User: The target is the YgiT-type zinc finger domain-containing protein from Roseivivax lentus.

Target sequence: MTEYREGDRSRAICSVCGHIVSTTFALRDVPFDAGIGVVPNVLAAVCDNCGGVVAIPAQSTNAIARAHEALRG

Starting minibinder: SIGKIAEIFFDIFQKLGGKITEEKLKKEYKKAAKILKDDPKLLKQLKKYYNLIIKDKNYDGLQFSHSGYPLKLN

The two are predicted to dock like this:
Amino acid sequence: MTEYREGDRSRAICSVCGHIVSTTFALRDVPFDAGIGVVPNVLAAVCDNCGGVVAIPAQSTNAIARAHEALRG
Amino acid sequence: SIGKIAEIFFDIFQKLGGKITEEKLKKEYKKAAKILKDDPKLLKQLKKYYNLIIKDKNYDGLQFSHSGYPLKLN
């Protein structure tokens, strides 16, 4: 498993921009669909063109699971 | 959703590993499309992702989402 850090760069598809973009990994509050809450301060791939979060690396999965569990409580 | 399509391609790229070729990717794409045959909205999104990936011709370092949860992504 590749470990990413803030400032690392990658490429991803940004569906808002409609093409493959460069990304910069950054800590972001990432909302769940359905408006149930956010995953606070999670490492995510951010589109260099539009600033949106376009991908979540596998290393962030546990933080997302914990945030989801806390919201169901 | 876009998140589901990204996870499908995450799984494909993980399966193929470091020697991704257009031919291998096309084979895996066709398998995924067959699974989604009854969901034309997702199938359309899958095809859009596939076409962007092969148009780029550079599979190296392409990041896909892997969370297992429905997050609001661009």

All structures and binding outcomes here are computed, not measured.

What does N74L do at the binder's C-terminus?

Model: Predicted binding is weaker, so the starting sequence remains the working design. Asn74 makes backbone hydrogen bonds with target Ser15 and Val53 and rests against Val16 and Gly52. With leucine, the model cannot place the binder reliably. Those bonds do not require asparagine, but its small polar side chain may suit this spot better.

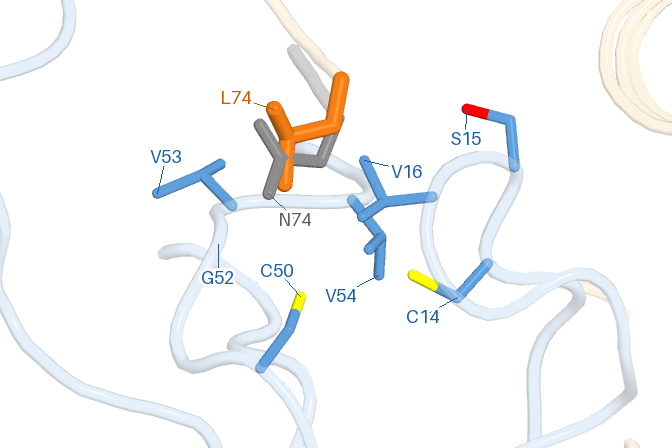
Close-up of N74L near target Ser15, Val16, Gly52 and Val53, with the old side chain gray, the new one orange and target residues blue. The close-ups each come from a single predicted structure, whose polar contacts are dashed; the description keeps to bonds found in a majority of the models.

User: What about Y49W, in helix 3?

Model: This variant is superior by the score and becomes the working design. Tyr49 lies against target Ile13. Tryptophan keeps that contact and adds a hydrogen bond to target Ser15, so its indole probably helps by offering both a broad nonpolar face and an NH donor.

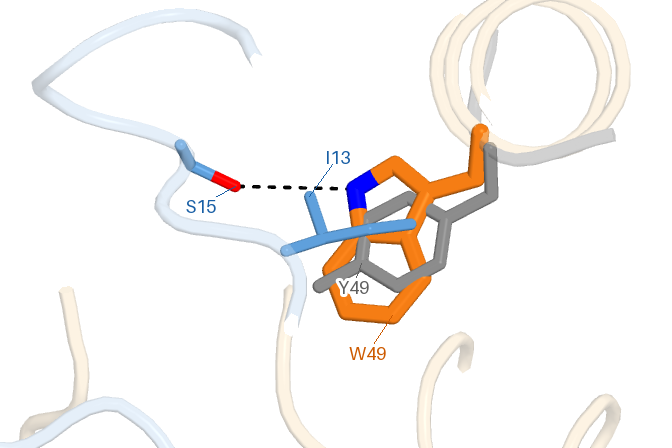
Y49W beside target Ile13 and Ser15.

User: And L52S in helix 3, together with P70H in the C-terminal loop?

Model: The predicted effect is strongly negative, and both are dropped. Leu52 covers target Gly18 and His19, while Pro70 sits against target Asp33 and shares a backbone hydrogen bond with it. The variant has no dependable bound structure. Lost nonpolar surface or a looser loop could be responsible, but the two mutations cannot be separated.

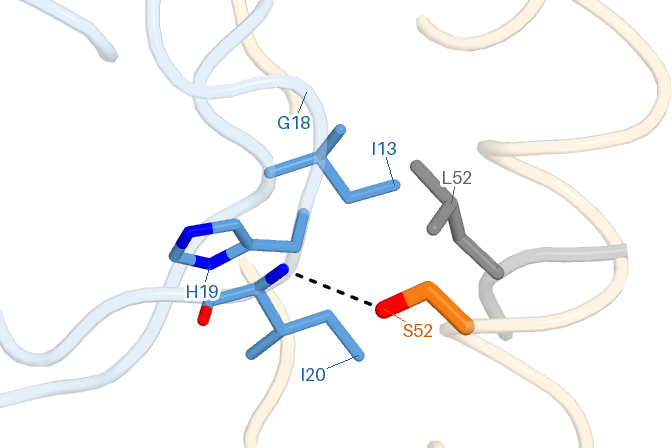
L52S with target Ile13, Gly18, His19 and Ile20.

User: How does N58F fare, in the loop after helix 3?

Model: It is much less likely to bind, by the model, and is discarded. Asn58 leans on target Arg11 and hydrogen bonds to it through the backbone. Phenylalanine leaves the binder's placement uncertain, perhaps because a bulky ring fits poorly at this polar spot.

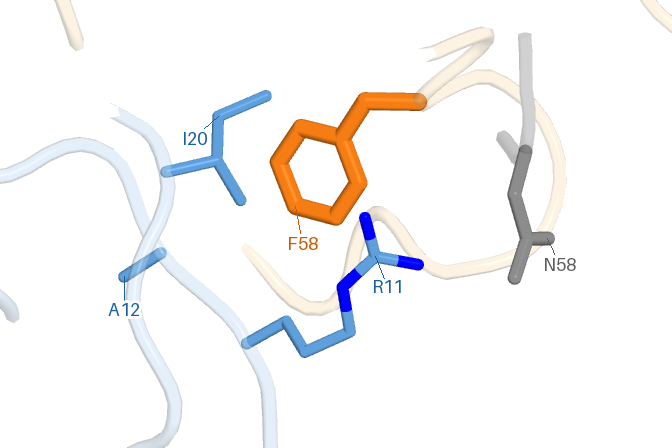
N58F near target Arg11, Ala12 and Ile20.

User: What happens with F64W, further along that loop?

Model: It is expected to hurt greatly, so Phe64 stays. The phenylalanine only grazes target Ile13 and Ile56, yet tryptophan yields no trustworthy complex. Such light contacts don't explain the loss, though the larger ring may disturb the loop's shape.

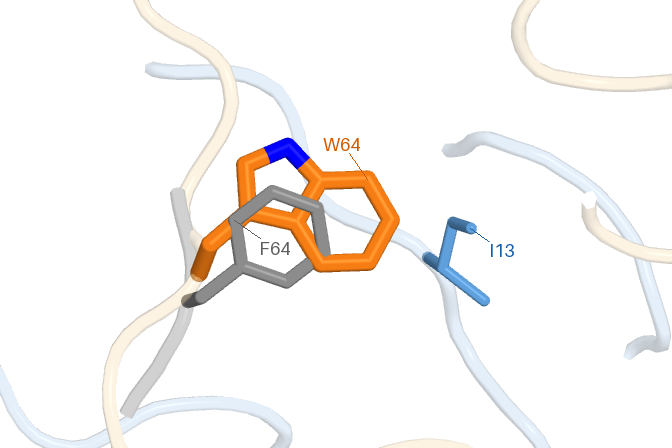
F64W next to target Ile13.

User: What about D56S, just past helix 3?

Model: Predicted binding is essentially unchanged, and the working design keeps Asp56. The aspartate forms a salt bridge with target Arg11 and contacts Ile20, whereas serine hardly reaches either. Binder Gly61 gains a backbone hydrogen bond with Arg11, while binder His66 loses one to target Thr61. The salt bridge appears dispensable.

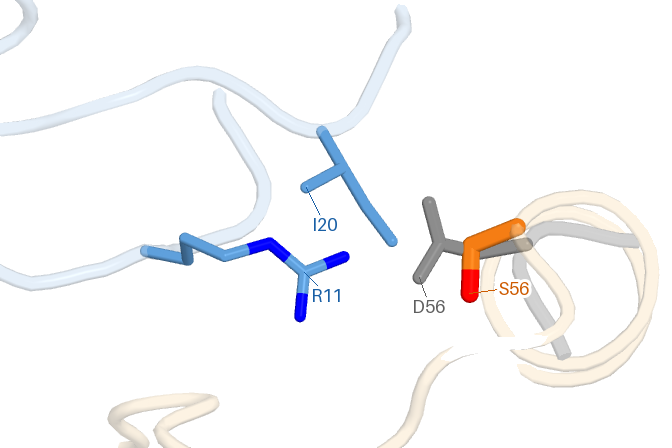
D56S with target Arg11 and Ile20.

User: And the loop mutations G61K and Q63H together?

Model: The predicted effect is positive, and both join the working design. Gly61's backbone hydrogen bond to target Ser10 disappears, and lysine finds no lasting partner. His63 gives up glutamine's contacts with target Tyr4, keeps the backbone bond to Arg11, and settles against Phe25, Ala55 and Pro57.

Binder His66 and Ser67 also gain contacts, although binder residues 58 and 60 lose their bonds to Arg11. A flat ring plausibly suits that nonpolar patch, but neither mutation can be credited alone.

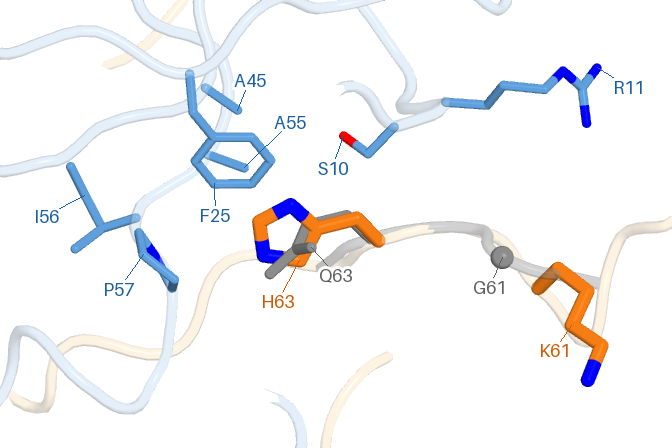
Q63H and G61K with target Ser10, Arg11, Phe25, Ala55 and Pro57.

User: What does L62Y do, between those two positions?

Model: Predicted binding is far weaker, so Leu62 is retained. Tyrosine touches target Arg11 and Ile20 just as leucine does, but contacts shift elsewhere: binder Trp49 loses its bond to target Ser15, and binder Leu52 leaves target His19. The larger ring may push helix 3 out of position.

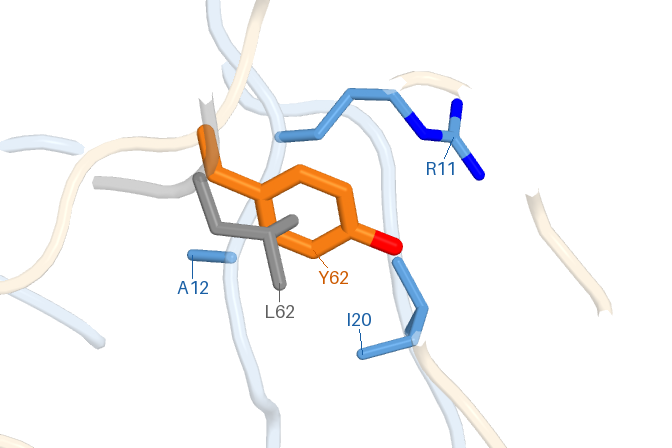
L62Y beside target Arg11, Ala12 and Ile20.

User: How about L52Q, in helix 3?

Model: This variant is far inferior by the score and is set aside. Leucine rests on target Ile13 and His19. Glutamine leaves Ile13 and hydrogen bonds to the backbone of target Gly18 and Ile20. Meanwhile, binder Trp49 loses its Ser15 bond and binder Ile53 comes off Ile13. The new polar bonds apparently cannot replace nonpolar cover of Ile13.

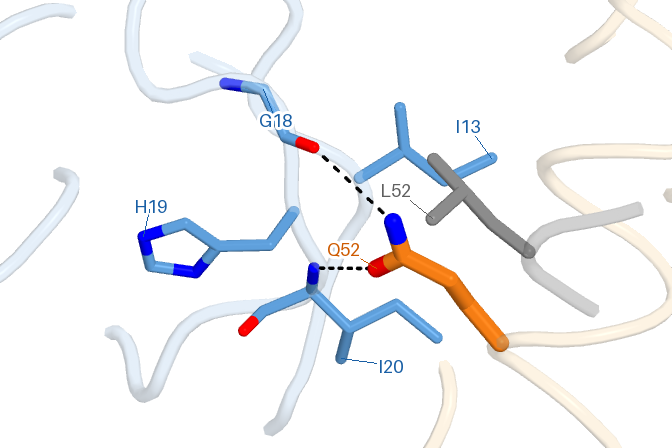
L52Q with target Ile13, Gly18, His19 and Ile20.

User: What is the effect of L62V in the loop?

Model: It is expected to hurt and is not adopted. Leucine sits firmly on target Arg11 and Ile20, while the shorter valine only brushes them and nearby Ala12 and Ile13. Taken with the tyrosine result, this suggests a site sized for leucine.

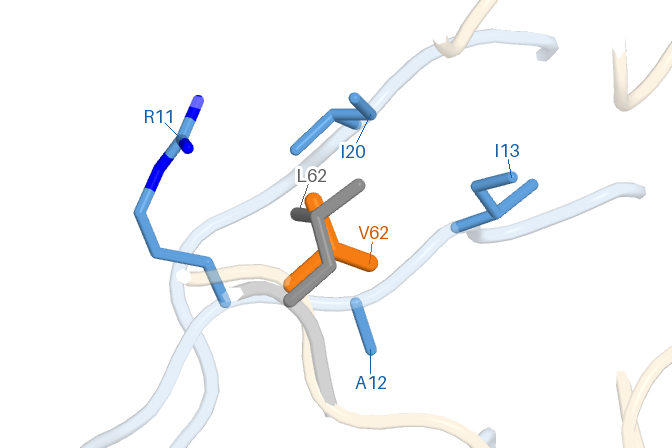
L62V near target Arg11, Ala12, Ile13 and Ile20.

User: And L73F, near the C-terminus?

Model: By the model, it is less likely to bind, so Leu73 stays. Leucine contacts target Ile56, and phenylalanine spreads over Val53, Val54 and Ala55 as well. However, binder His66 loses its backbone bond to Ile56 and its contact with target Ala58, and binder Ser67 leaves Ile56. The extra local contact may come at the expense of the loop's fit.

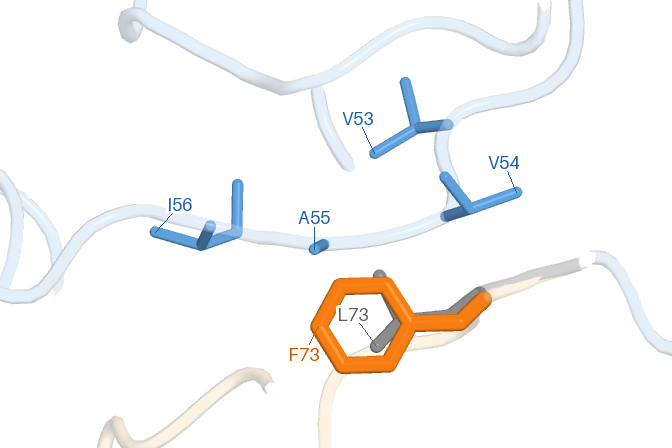
L73F with target Val53, Val54, Ala55 and Ile56.

User: What happens with G68P, in the same loop?

Model: Predicted binding is much stronger, and the mutation enters the working design. Glycine has no consistent partner, whereas proline nestles against Thr61 and Ile64 on the target's helix. Binder Leu73 also picks up target Val54, though binder Ser67 loses Ile56. Proline likely supplies nonpolar surface while stiffening the loop in its bound shape.

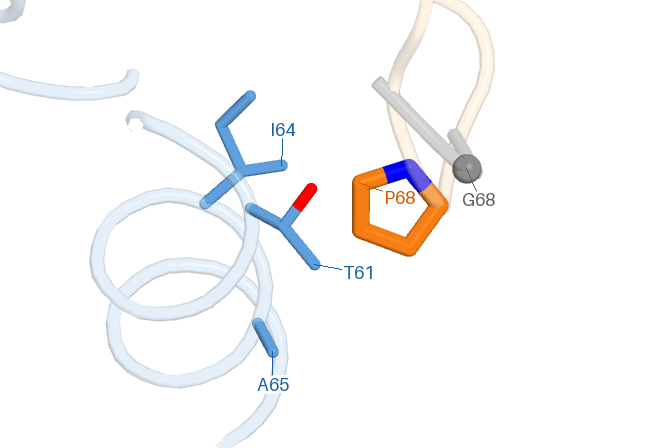
G68P beside target Thr61, Ile64 and Ala65.

User: What about H66L, two residues earlier?

Model: The predicted effect is heavily negative, so His66 remains. Histidine makes a backbone hydrogen bond with target Ile56 and contacts Ala58. Leucine loses both, merely skimming Ile56. The side chain seems to help position the main chain for that bond.

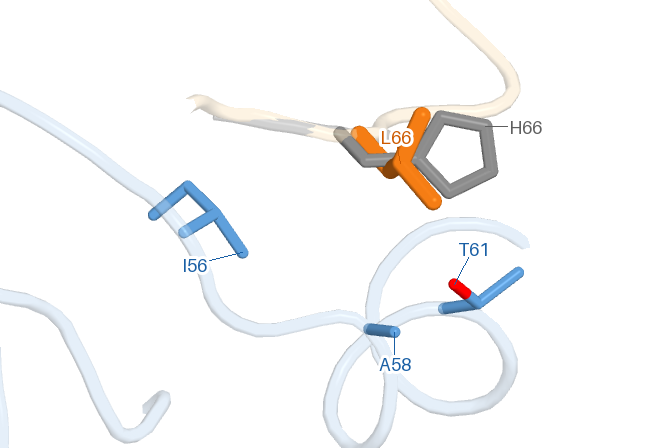
H66L near target Ile56, Ala58 and Thr61.

User: How do L62V and L73Q fare together?

Model: The pair is inferior by the score, and neither is kept. Val62 again makes only faint contact around target Arg11 and Ile20. Gln73 trades leucine's packing on target Val54 and Ile56 for contact with Val53 and a hydrogen bond to Val54's backbone. Since L62V was already unfavorable alone, glutamine's own effect is unclear.

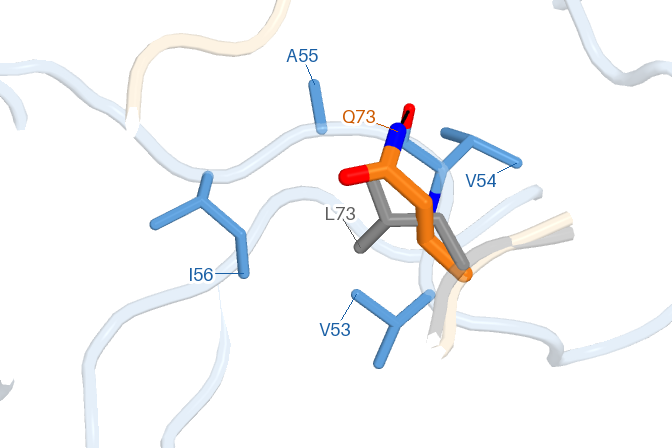
L73Q with target Val53, Val54, Ala55 and Ile56.

User: And W49L, in helix 3?

Model: It is expected to hurt badly and is rejected. Tryptophan covers target Ile13 and hydrogen bonds to Ser15, but with leucine no convincing binding arrangement emerges. Leucine lacks both the ring that tyrosine and tryptophan share and a side-chain donor, so either may matter.

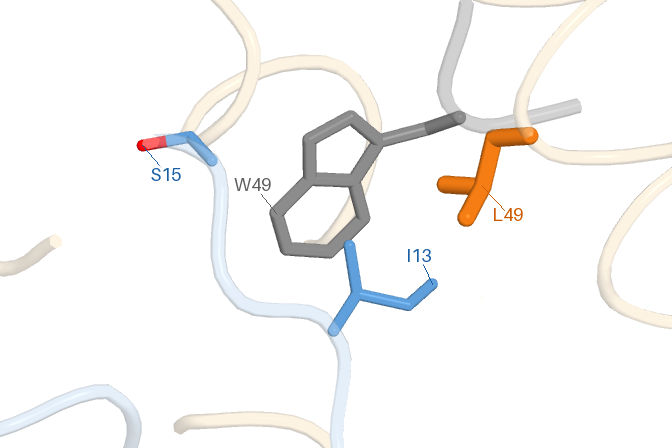
W49L beside target Ile13 and Ser15.

User: What does I2L do, in helix 1?

Model: Predicted binding is weaker, leaving Ile2 in place. Both side chains touch target Ser15, but with leucine, binder Ser1 loses its hydrogen bond to target Asp33 and binder Trp49 loses its bond to Ser15. Isoleucine's branching may help hold those partners in line.

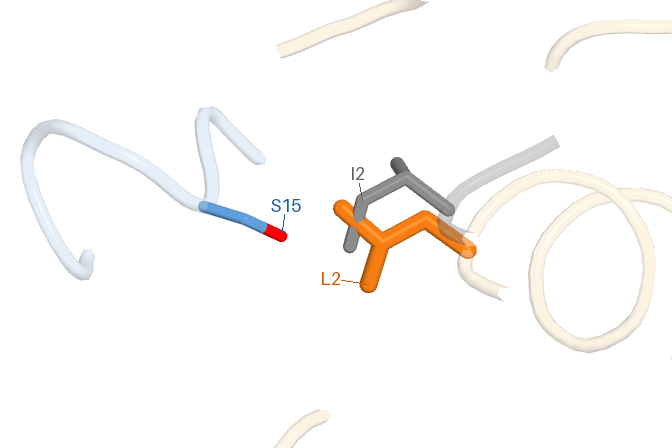
I2L next to target Ser15.

User: Which design is best overall?

Model: The working design carrying Y49W, G61K, Q63H and G68P. It is far superior to the start by the score, and its interface is predicted with confidence.

Final sequence: SIGKIAEIFFDIFQKLGGKITEEKLKKEYKKAAKILKDDPKLLKQLKKWYNLIIKDKNYDKLHFSHSPYPLKLN

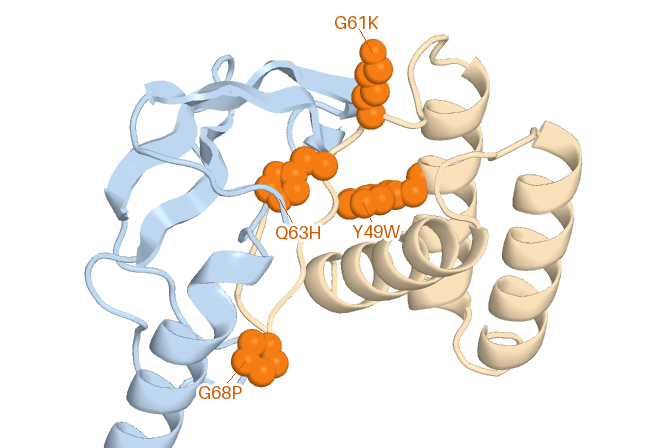
The whole final complex, with the target pale blue, the binder pale orange and side chains that differ from the start as orange spheres.

User: What does this target want from a binder?

Model: The predictions favor nonpolar cover of target Ile13 by binder Trp49, Leu52 and Ile53, with tryptophan also bonding to target Ser15 and binder Ile2 alongside. They favor leucine at binder position 62, against target Arg11 and Ile20, while binder Asp56's salt bridge seems optional.

The binder's long loop carries the rest. His63, His66, Pro70, Lys72 and Asn74 make backbone hydrogen bonds to the target. Rigid Pro68 suits the target's helix, and Tyr69, Leu71 and Leu73 cover nonpolar surface around target Phe32, Ile56 and Ile64. His63 is favored as tested, together with Lys61.

In the binder, the predictions argue against larger aromatics at 58, 62, 64 and 73, valine at 62, glutamine at 52, and leucine at 2, 49, 66 or 74. Added contacts at one position tend not to pay when they displace others.